Student: The target is a DNA-binding protein, or possibly one domain of it: MNIKATNSTAVSKVTTDIKIKYRMSTRGTETVKDVTAEISNDETVVGFFNISKNGVTGFSLHEDHGLTPEEVKQVFQTAIDDCSEVLK

The starting binder is a nanobody: EVQLVESGGGLVQPGGSLTLSCAASGFTLPILLMAWYRQAPGKKRELVAYIWINGFTGYMKSVKGRFTISRDNAKNSVYLQMNSLRAEDTAVYYCAAWEAYATSLYWGQGTLVTVSS

Predicted structure:
Amino acid sequence: MNIKATNSTAVSKVTTDIKIKYRMSTRGTETVKDVTAEISNDETVVGFFNISKNGVTGFSLHEDHGLTPEEVKQVFQTAIDDCSEVLK
Amino acid sequence: EVQLVESGGGLVQPGGSLTLSCAASGFTLPILLMAWYRQAPGKKRELVAYIWINGFTGYMKSVKGRFTISRDNAKNSVYLQMNSLRAEDTAVYYCAAWEAYATSLYWGQGTLVTVSS
């Protein structure tokens, strides 16, 4: 029996302009293995995030991402919190 | 260290097509994401399209429906099929790769695409 992957998308609004778009896949009853995400500022992708059950495997922002240090902290914290619920 | 070699750029008429290719080598960890960026004269480099190792993709608005990104994990290569080309697509196109646990992207040298009558 072949089990097809199901793809899911979610969005978190960190601020009015700063959003995280998550994507993940599951196969049948398997739990989510990892979550990929794009970070946007004013509708422009400015970075990427990837996390698995083994922890964060990547977090990178473009040099001119336009976020303040506090907004970067909020993005990272929001992504961890959101993904910890999914990766349980 | 990862090295990226682009090819496929050139001169093409409006409405034409080109395929860009990029081959990655030298990596020791999985390449989580490969992408194409472009930089037109006098403008900042902008993200055009990206593809995650698991196949998820994304595109900038102006190229959706015209450009298709694809990836061959066995060859560690990424491709950008560019159709219905317009003058505003004229730019140097850069391949980029994000290796797992790296803090920044690796970049290729760029390939010039010129769309002109």

How does it sit on the target?

Tutor: The structures and binding effects here all come from computation, not from experiments. Numbering runs sequentially along each chain, without an antibody scheme.

The nanobody lies against the target's strands. Binder L33, Y50, W52 and W98 gather around target F48, and binder Y50 and W52 hydrogen-bond to target E38. In CDR2, F56 rests against target N7, R23 and M24, while the CDR3 backbone hydrogen-bonds to target T57 and S60. From the framework, Y37 reaches target H62, L47 meets target V45, and K61 forms a salt bridge with target E43.

Student: Binder Y50 hydrogen-bonds to target E38 and lies against it and F48. Is Y50->M bad news for predicted binding?

Tutor: Yes, binding is predicted to suffer badly, and the nanobody can no longer be placed with confidence. Methionine has neither the hydroxyl nor the ring, so it probably cannot serve both an acidic and an aromatic neighbour.

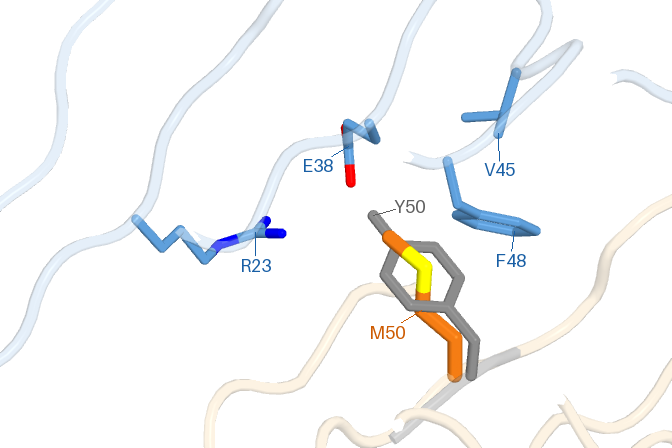
Binder Y50->M, with the old side chain gray, the new one orange, and target R23, E38, V45 and F48 blue. These views use one predicted model apiece and draw its polar contacts as dashes; only those that persist from model to model count as bonds in the text.

Student: In CDR3, T103 hydrogen-bonds through its backbone to target S60. Is T103->H worth it?

Tutor: Not for binding; little change is expected. Histidine keeps the same bond, which presumably asks little of the side chain. The starting design stays.

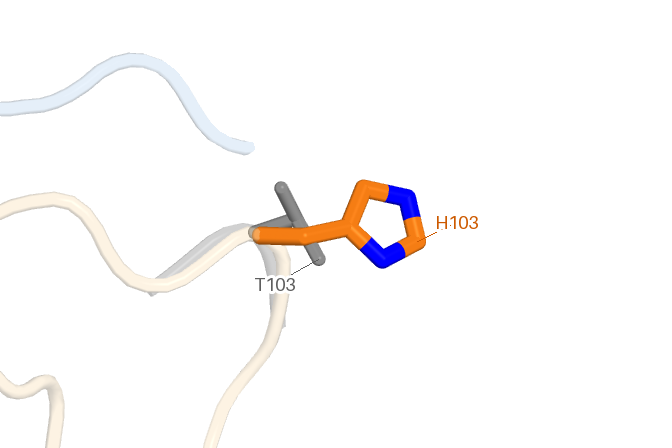
Binder T103->H, with no target residue near enough to be drawn.

Student: L33 in CDR1 leans on target F48. How does L33->W change the prediction?

Tutor: It severely erodes predicted binding, and no reliable pose emerges. Tryptophan is probably too bulky for a spot where other binder side chains already crowd around target F48.

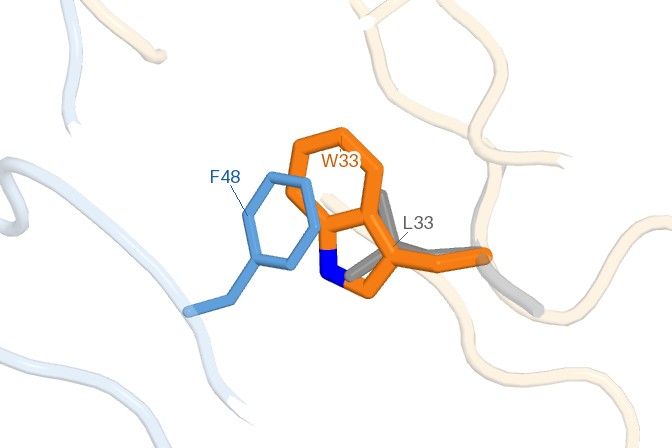
Binder L33->W beside target F48.

Student: Binder F56 touches target N7, R23 and M24, and binder W98 covers target F48, F49, G58, F59 and S60. Are F56->S and W98->N together bad news?

Tutor: Yes, modelled binding suffers greatly, with no dependable placement on the target. Trading large rings for small polar groups likely removes much of the packing, though this design cannot apportion the blame.

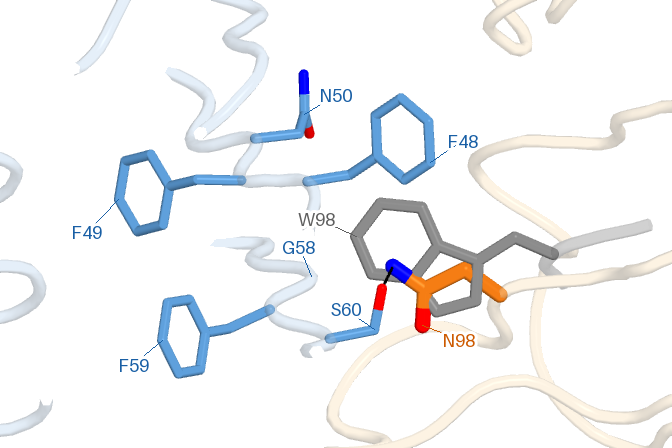
Binder W98->N among target F48, F49, N50, G58, F59 and S60.

Student: S104 in CDR3 only grazes target S60. Would S104->G be worthwhile?

Tutor: Not for binding, which is predicted to stay about level. Glycine brushes the same residue, suggesting that the serine hydroxyl adds little. The replacement is not kept.

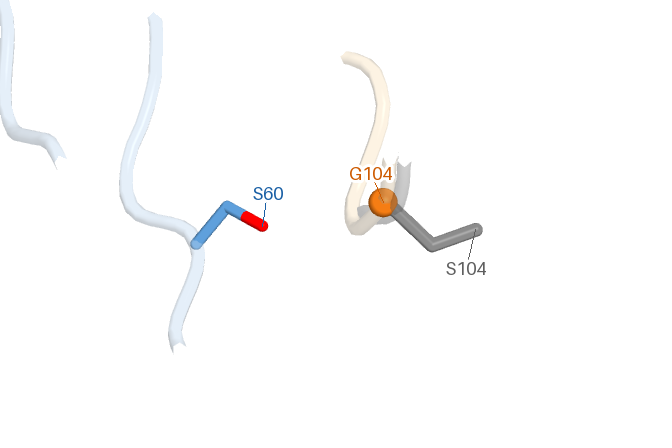
Binder S104->G near target S60.

Student: The binder's T57, in CDR2, makes a backbone hydrogen bond to target R23. Briefly, what does T57->I do?

Tutor: It leaves predicted binding much as it is. Isoleucine branches like threonine and preserves the backbone bond, so the hydroxyl seems dispensable. The start remains the best design so far.

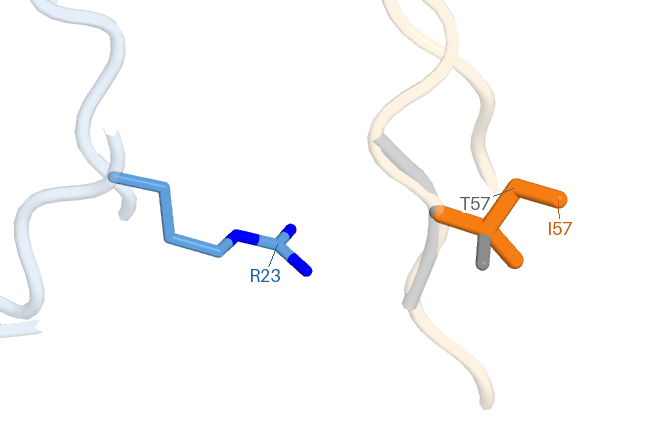
Binder T57->I beside target R23.

Student: Back to binder W98, spread over target F48, F49 and G58 through S60. Is W98->M bad news?

Tutor: No, good news: predicted binding rises, and this becomes the best design so far. Methionine packs against just target G58 and F59, but binder Y50 gains a hydrogen bond to target R23, and binder L105 settles against target S60. A slimmer, flexible, still hydrophobic side chain may let its neighbours seat better.

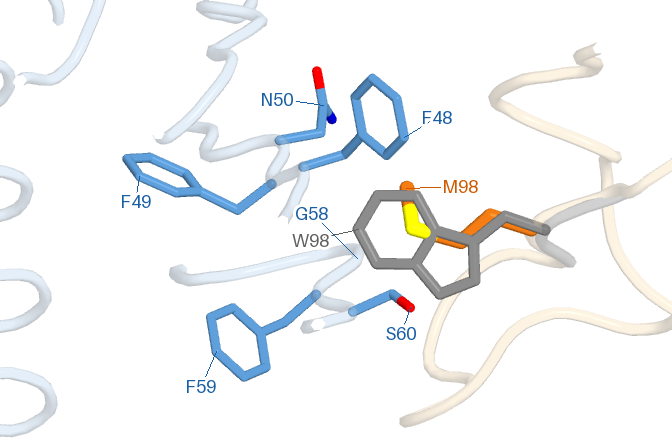
Binder W98->M among target F48, F49, N50, G58, F59 and S60.

Student: With M98 carried forward, binder T57 still has its backbone bond to target R23. Is T57->V worth making?

Tutor: Not for binding; no real change is expected, so threonine stays. The bond persists, and valine, nearly the same shape as threonine, apparently fits just as well.

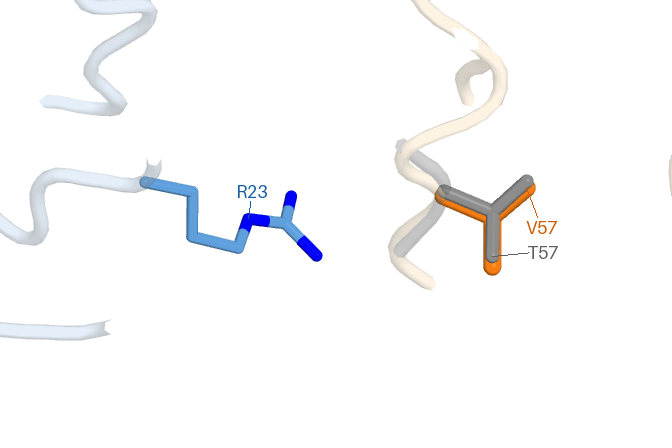
Binder T57->V next to target R23.

Student: Y101 in CDR3 lies against the target's T57, and their backbones share a hydrogen bond. How does Y101->F change things?

Tutor: It erodes computed binding. Phenylalanine retains those contacts, while binder L32 gains packing against target T57 and binder M98 loses its contact with target F59. Removing the hydroxyl may shift the loop, but the contacts show no direct role for that group.

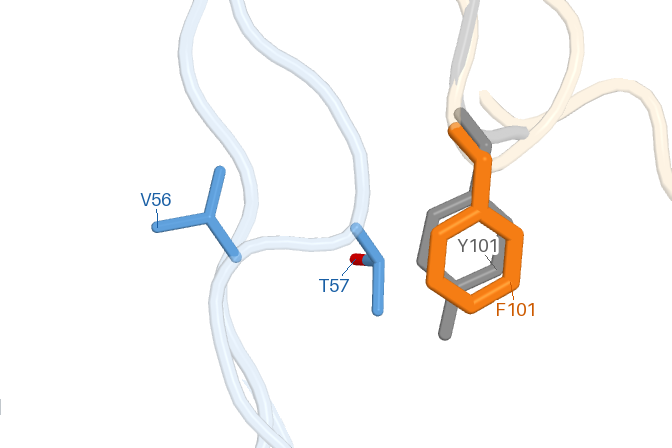
Binder Y101->F with target V56 and T57.

Student: Binder F56 sits against target N7, R23 and M24. Does F56->D spell trouble?

Tutor: Yes, predicted binding suffers heavily. Aspartate holds on to target R23 alone, and no salt bridge appears despite the opposite charges. This patch seems to want a broad ring, and a charge there may be costly to strip of water.

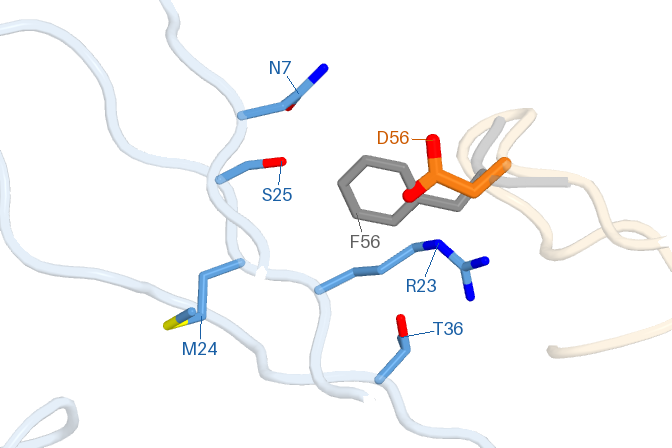
Binder F56->D with target N7, R23, M24, S25 and T36.

Student: Binder T57 bonds to target R23, and binder Y101 both bonds to and rests on target T57. Is pairing T57->V with Y101->V worth it?

Tutor: Probably not; binding is predicted to fall. The backbone bonds survive and binder M98 picks up target F48, but V101 no longer packs against target T57. Since T57->V alone is about neutral, losing the tyrosine is the likelier cause.

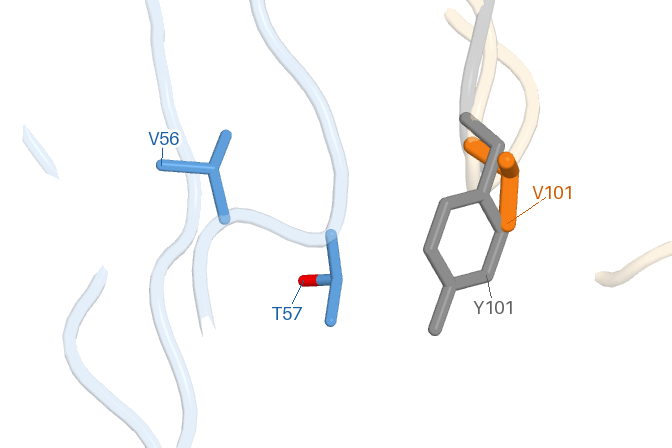
Binder Y101->V with target V56 and T57.

Student: From those same contacts with target R23 and T57, what do binder T57->V and Y101->L do together?

Tutor: They weaken predicted binding. The backbone bonds hold, and leucine does lie against target T57. Hydrophobic contact alone therefore seems unable to substitute for tyrosine.

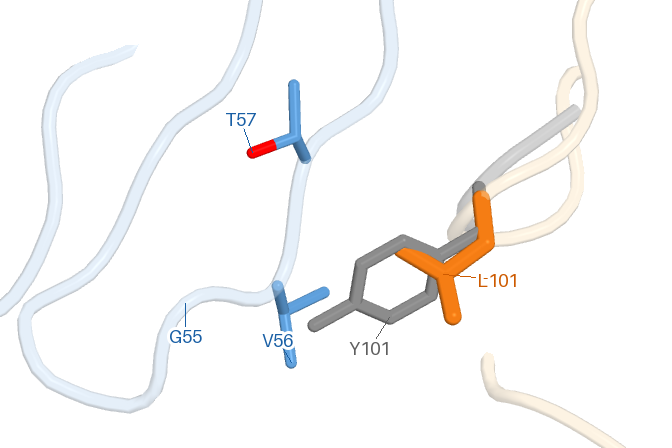
Binder Y101->L with target G55, V56 and T57.

Student: Take binder F56 again, on target N7, R23 and M24. Is F56->M bad news?

Tutor: Yes, binding is expected to suffer. Methionine keeps target R23 but gives up N7 and M24. The loss is milder than with aspartate, so being nonpolar probably helps, but a flexible chain does not cover the patch as the flat ring does.

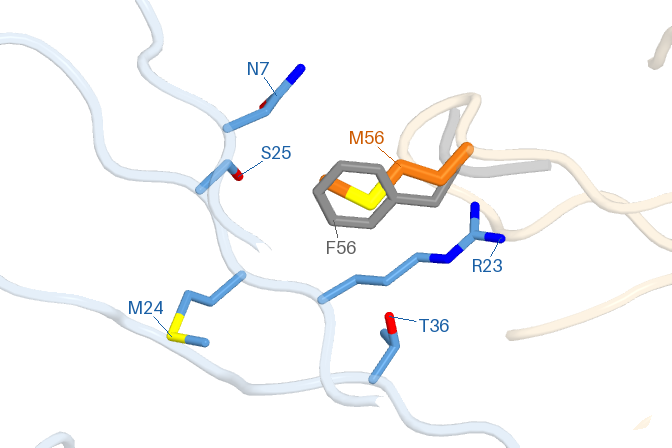
Binder F56->M with target N7, R23, M24, S25 and T36.

Student: Binder F56 covers that patch, while A102 in CDR3 just skims target F59. Are F56->A and A102->D worth combining?

Tutor: Probably not; a drop in binding is predicted. A56 scarcely reaches target R23, and D102 only brushes target G58 and F59, although binder M98 gains contact with target F48. The missing ring is a plausible cause, but the replacements are not tested separately.

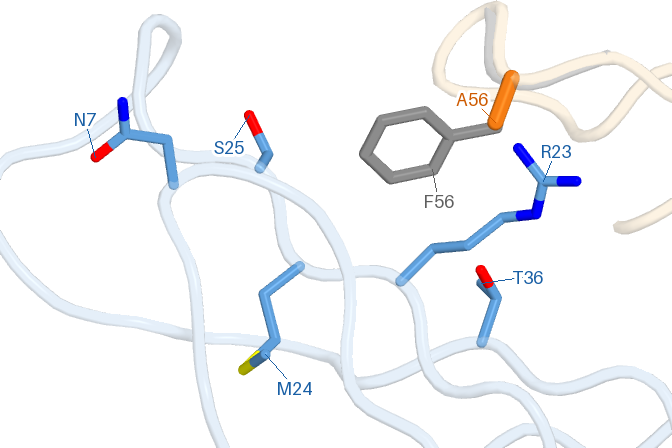
Binder F56->A with target N7, R23, M24, S25 and T36.

Student: Binder T57 meets target R23 through its backbone. In short, what is the effect of T57->Y?

Tutor: It boosts predicted binding, and Y57 joins M98 in the best design so far. Tyrosine shows the same backbone bond as threonine, isoleucine and valine, so the contacts do not explain the gain.

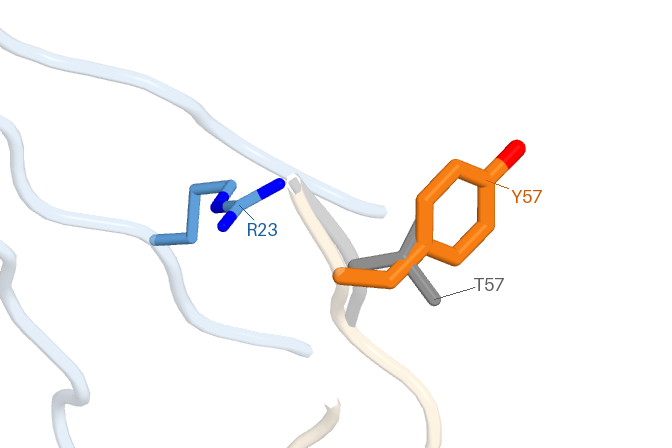
Binder T57->Y beside target R23.

Student: In that design, binder L32 touches target N50 and T57, and binder M98 touches target G58 and F59. Are L32->N and M98->L bad news?

Tutor: Yes, computed binding suffers. N32 exchanges its packing for a hydrogen bond to the backbone of target T57, L98 keeps methionine's partners, and binder A102 gains a backbone bond with target F59. The new bonds may not repay the lost packing, or branched leucine may fit less well at 98; either replacement could be responsible.

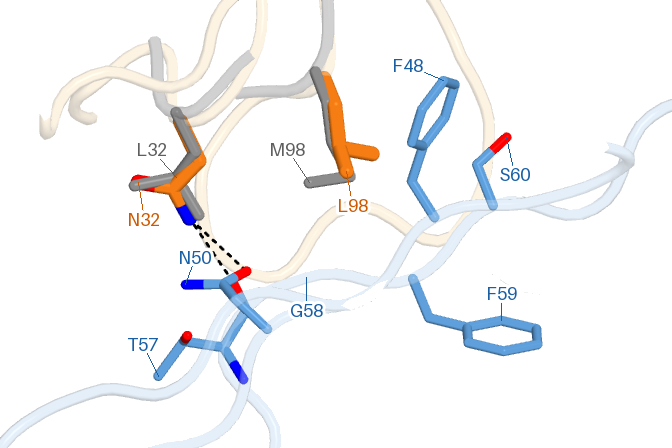
Binder L32->N and M98->L with target F48, N50, T57, G58, F59 and S60.

Student: Binder Y101 still has its packing and backbone bond with target T57. Is Y101->V worth it on its own?

Tutor: Probably not; binding is expected to decline. Valine preserves the bond and loses the packing. With phenylalanine and leucine designs also falling short, the whole tyrosine side chain appears to matter.

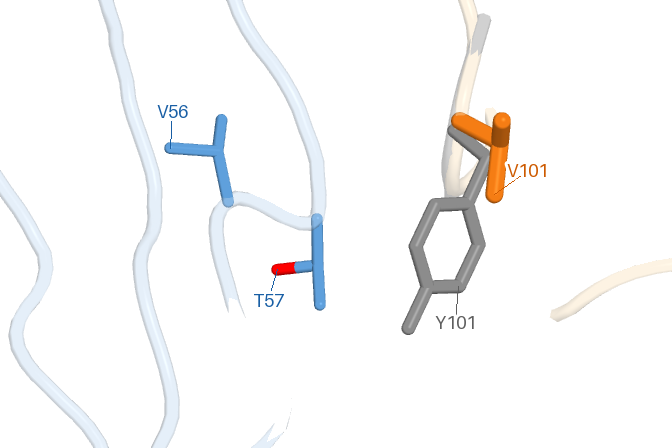
Binder Y101->V near target V56 and T57.

Student: N54 in CDR2 lightly touches target T36, and A100 in CDR3 hardly reaches target T57. How do N54->Q and A100->R change the prediction?

Tutor: Together they boost modelled binding, and both are kept. Q54 grazes target D34 and T36, while R100 forms a salt bridge with target D34. Binder A102 gains a backbone bond with target F59 and binder T103 packs against that residue, though binder W52 loses its packing with target N50. The charge pairing and a closer CDR3 are plausible reasons, but neither replacement can be credited alone.

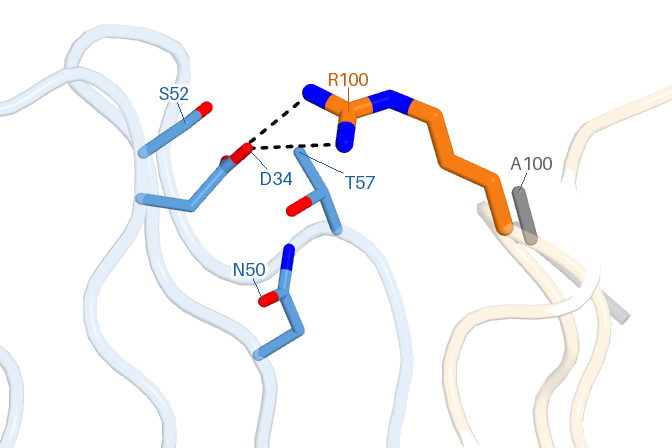
Binder A100->R with target D34, N50, S52 and T57.

Student: Which design is best overall?

Tutor: The one carrying N54->Q, T57->Y, W98->M and A100->R. Its interface is modelled with confidence, and it is predicted to bind far better than the start: EVQLVESGGGLVQPGGSLTLSCAASGFTLPILLMAWYRQAPGKKRELVAYIWIQGFYGYMKSVKGRFTISRDNAKNSVYLQMNSLRAEDTAVYYCAAMERYATSLYWGQGTLVTVSS

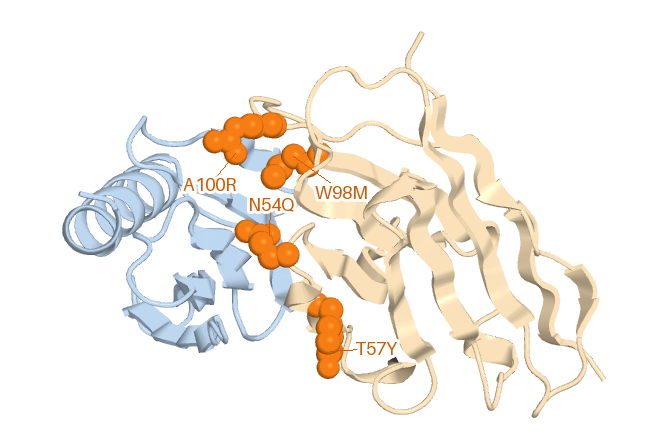
The whole final complex, with the target pale blue, the binder pale orange, and side chains that differ from the start as orange spheres.

Student: So what does this target want from a binder?

Tutor: The predictions favor a snug cluster around target F48, with a moderately sized leucine at binder 33, and binder Y50 and W52 offering rings that also hydrogen-bond to target E38. They favor phenylalanine at binder 56 across target N7, R23 and M24, and tyrosine at binder 101 against target T57. Binder W52 and the framework's Y37 and L47 make contacts too, but their importance is untested.

Along target T57 to S60, the predictions favor backbone pairing with CDR3, and flexible methionine over tryptophan at binder 98. They also prefer tyrosine at binder 57, for unclear reasons, and the combination of Q54 with an R100 that reaches target D34. The replacements at binder 103 and 104 make little difference.

They argue against crowding binder position 33, removing the ring at 56 or putting an acid there, and giving up the tyrosines at 50 and 101. Added hydrogen bonds are no guarantee of a predicted gain, especially when packing is lost along the way.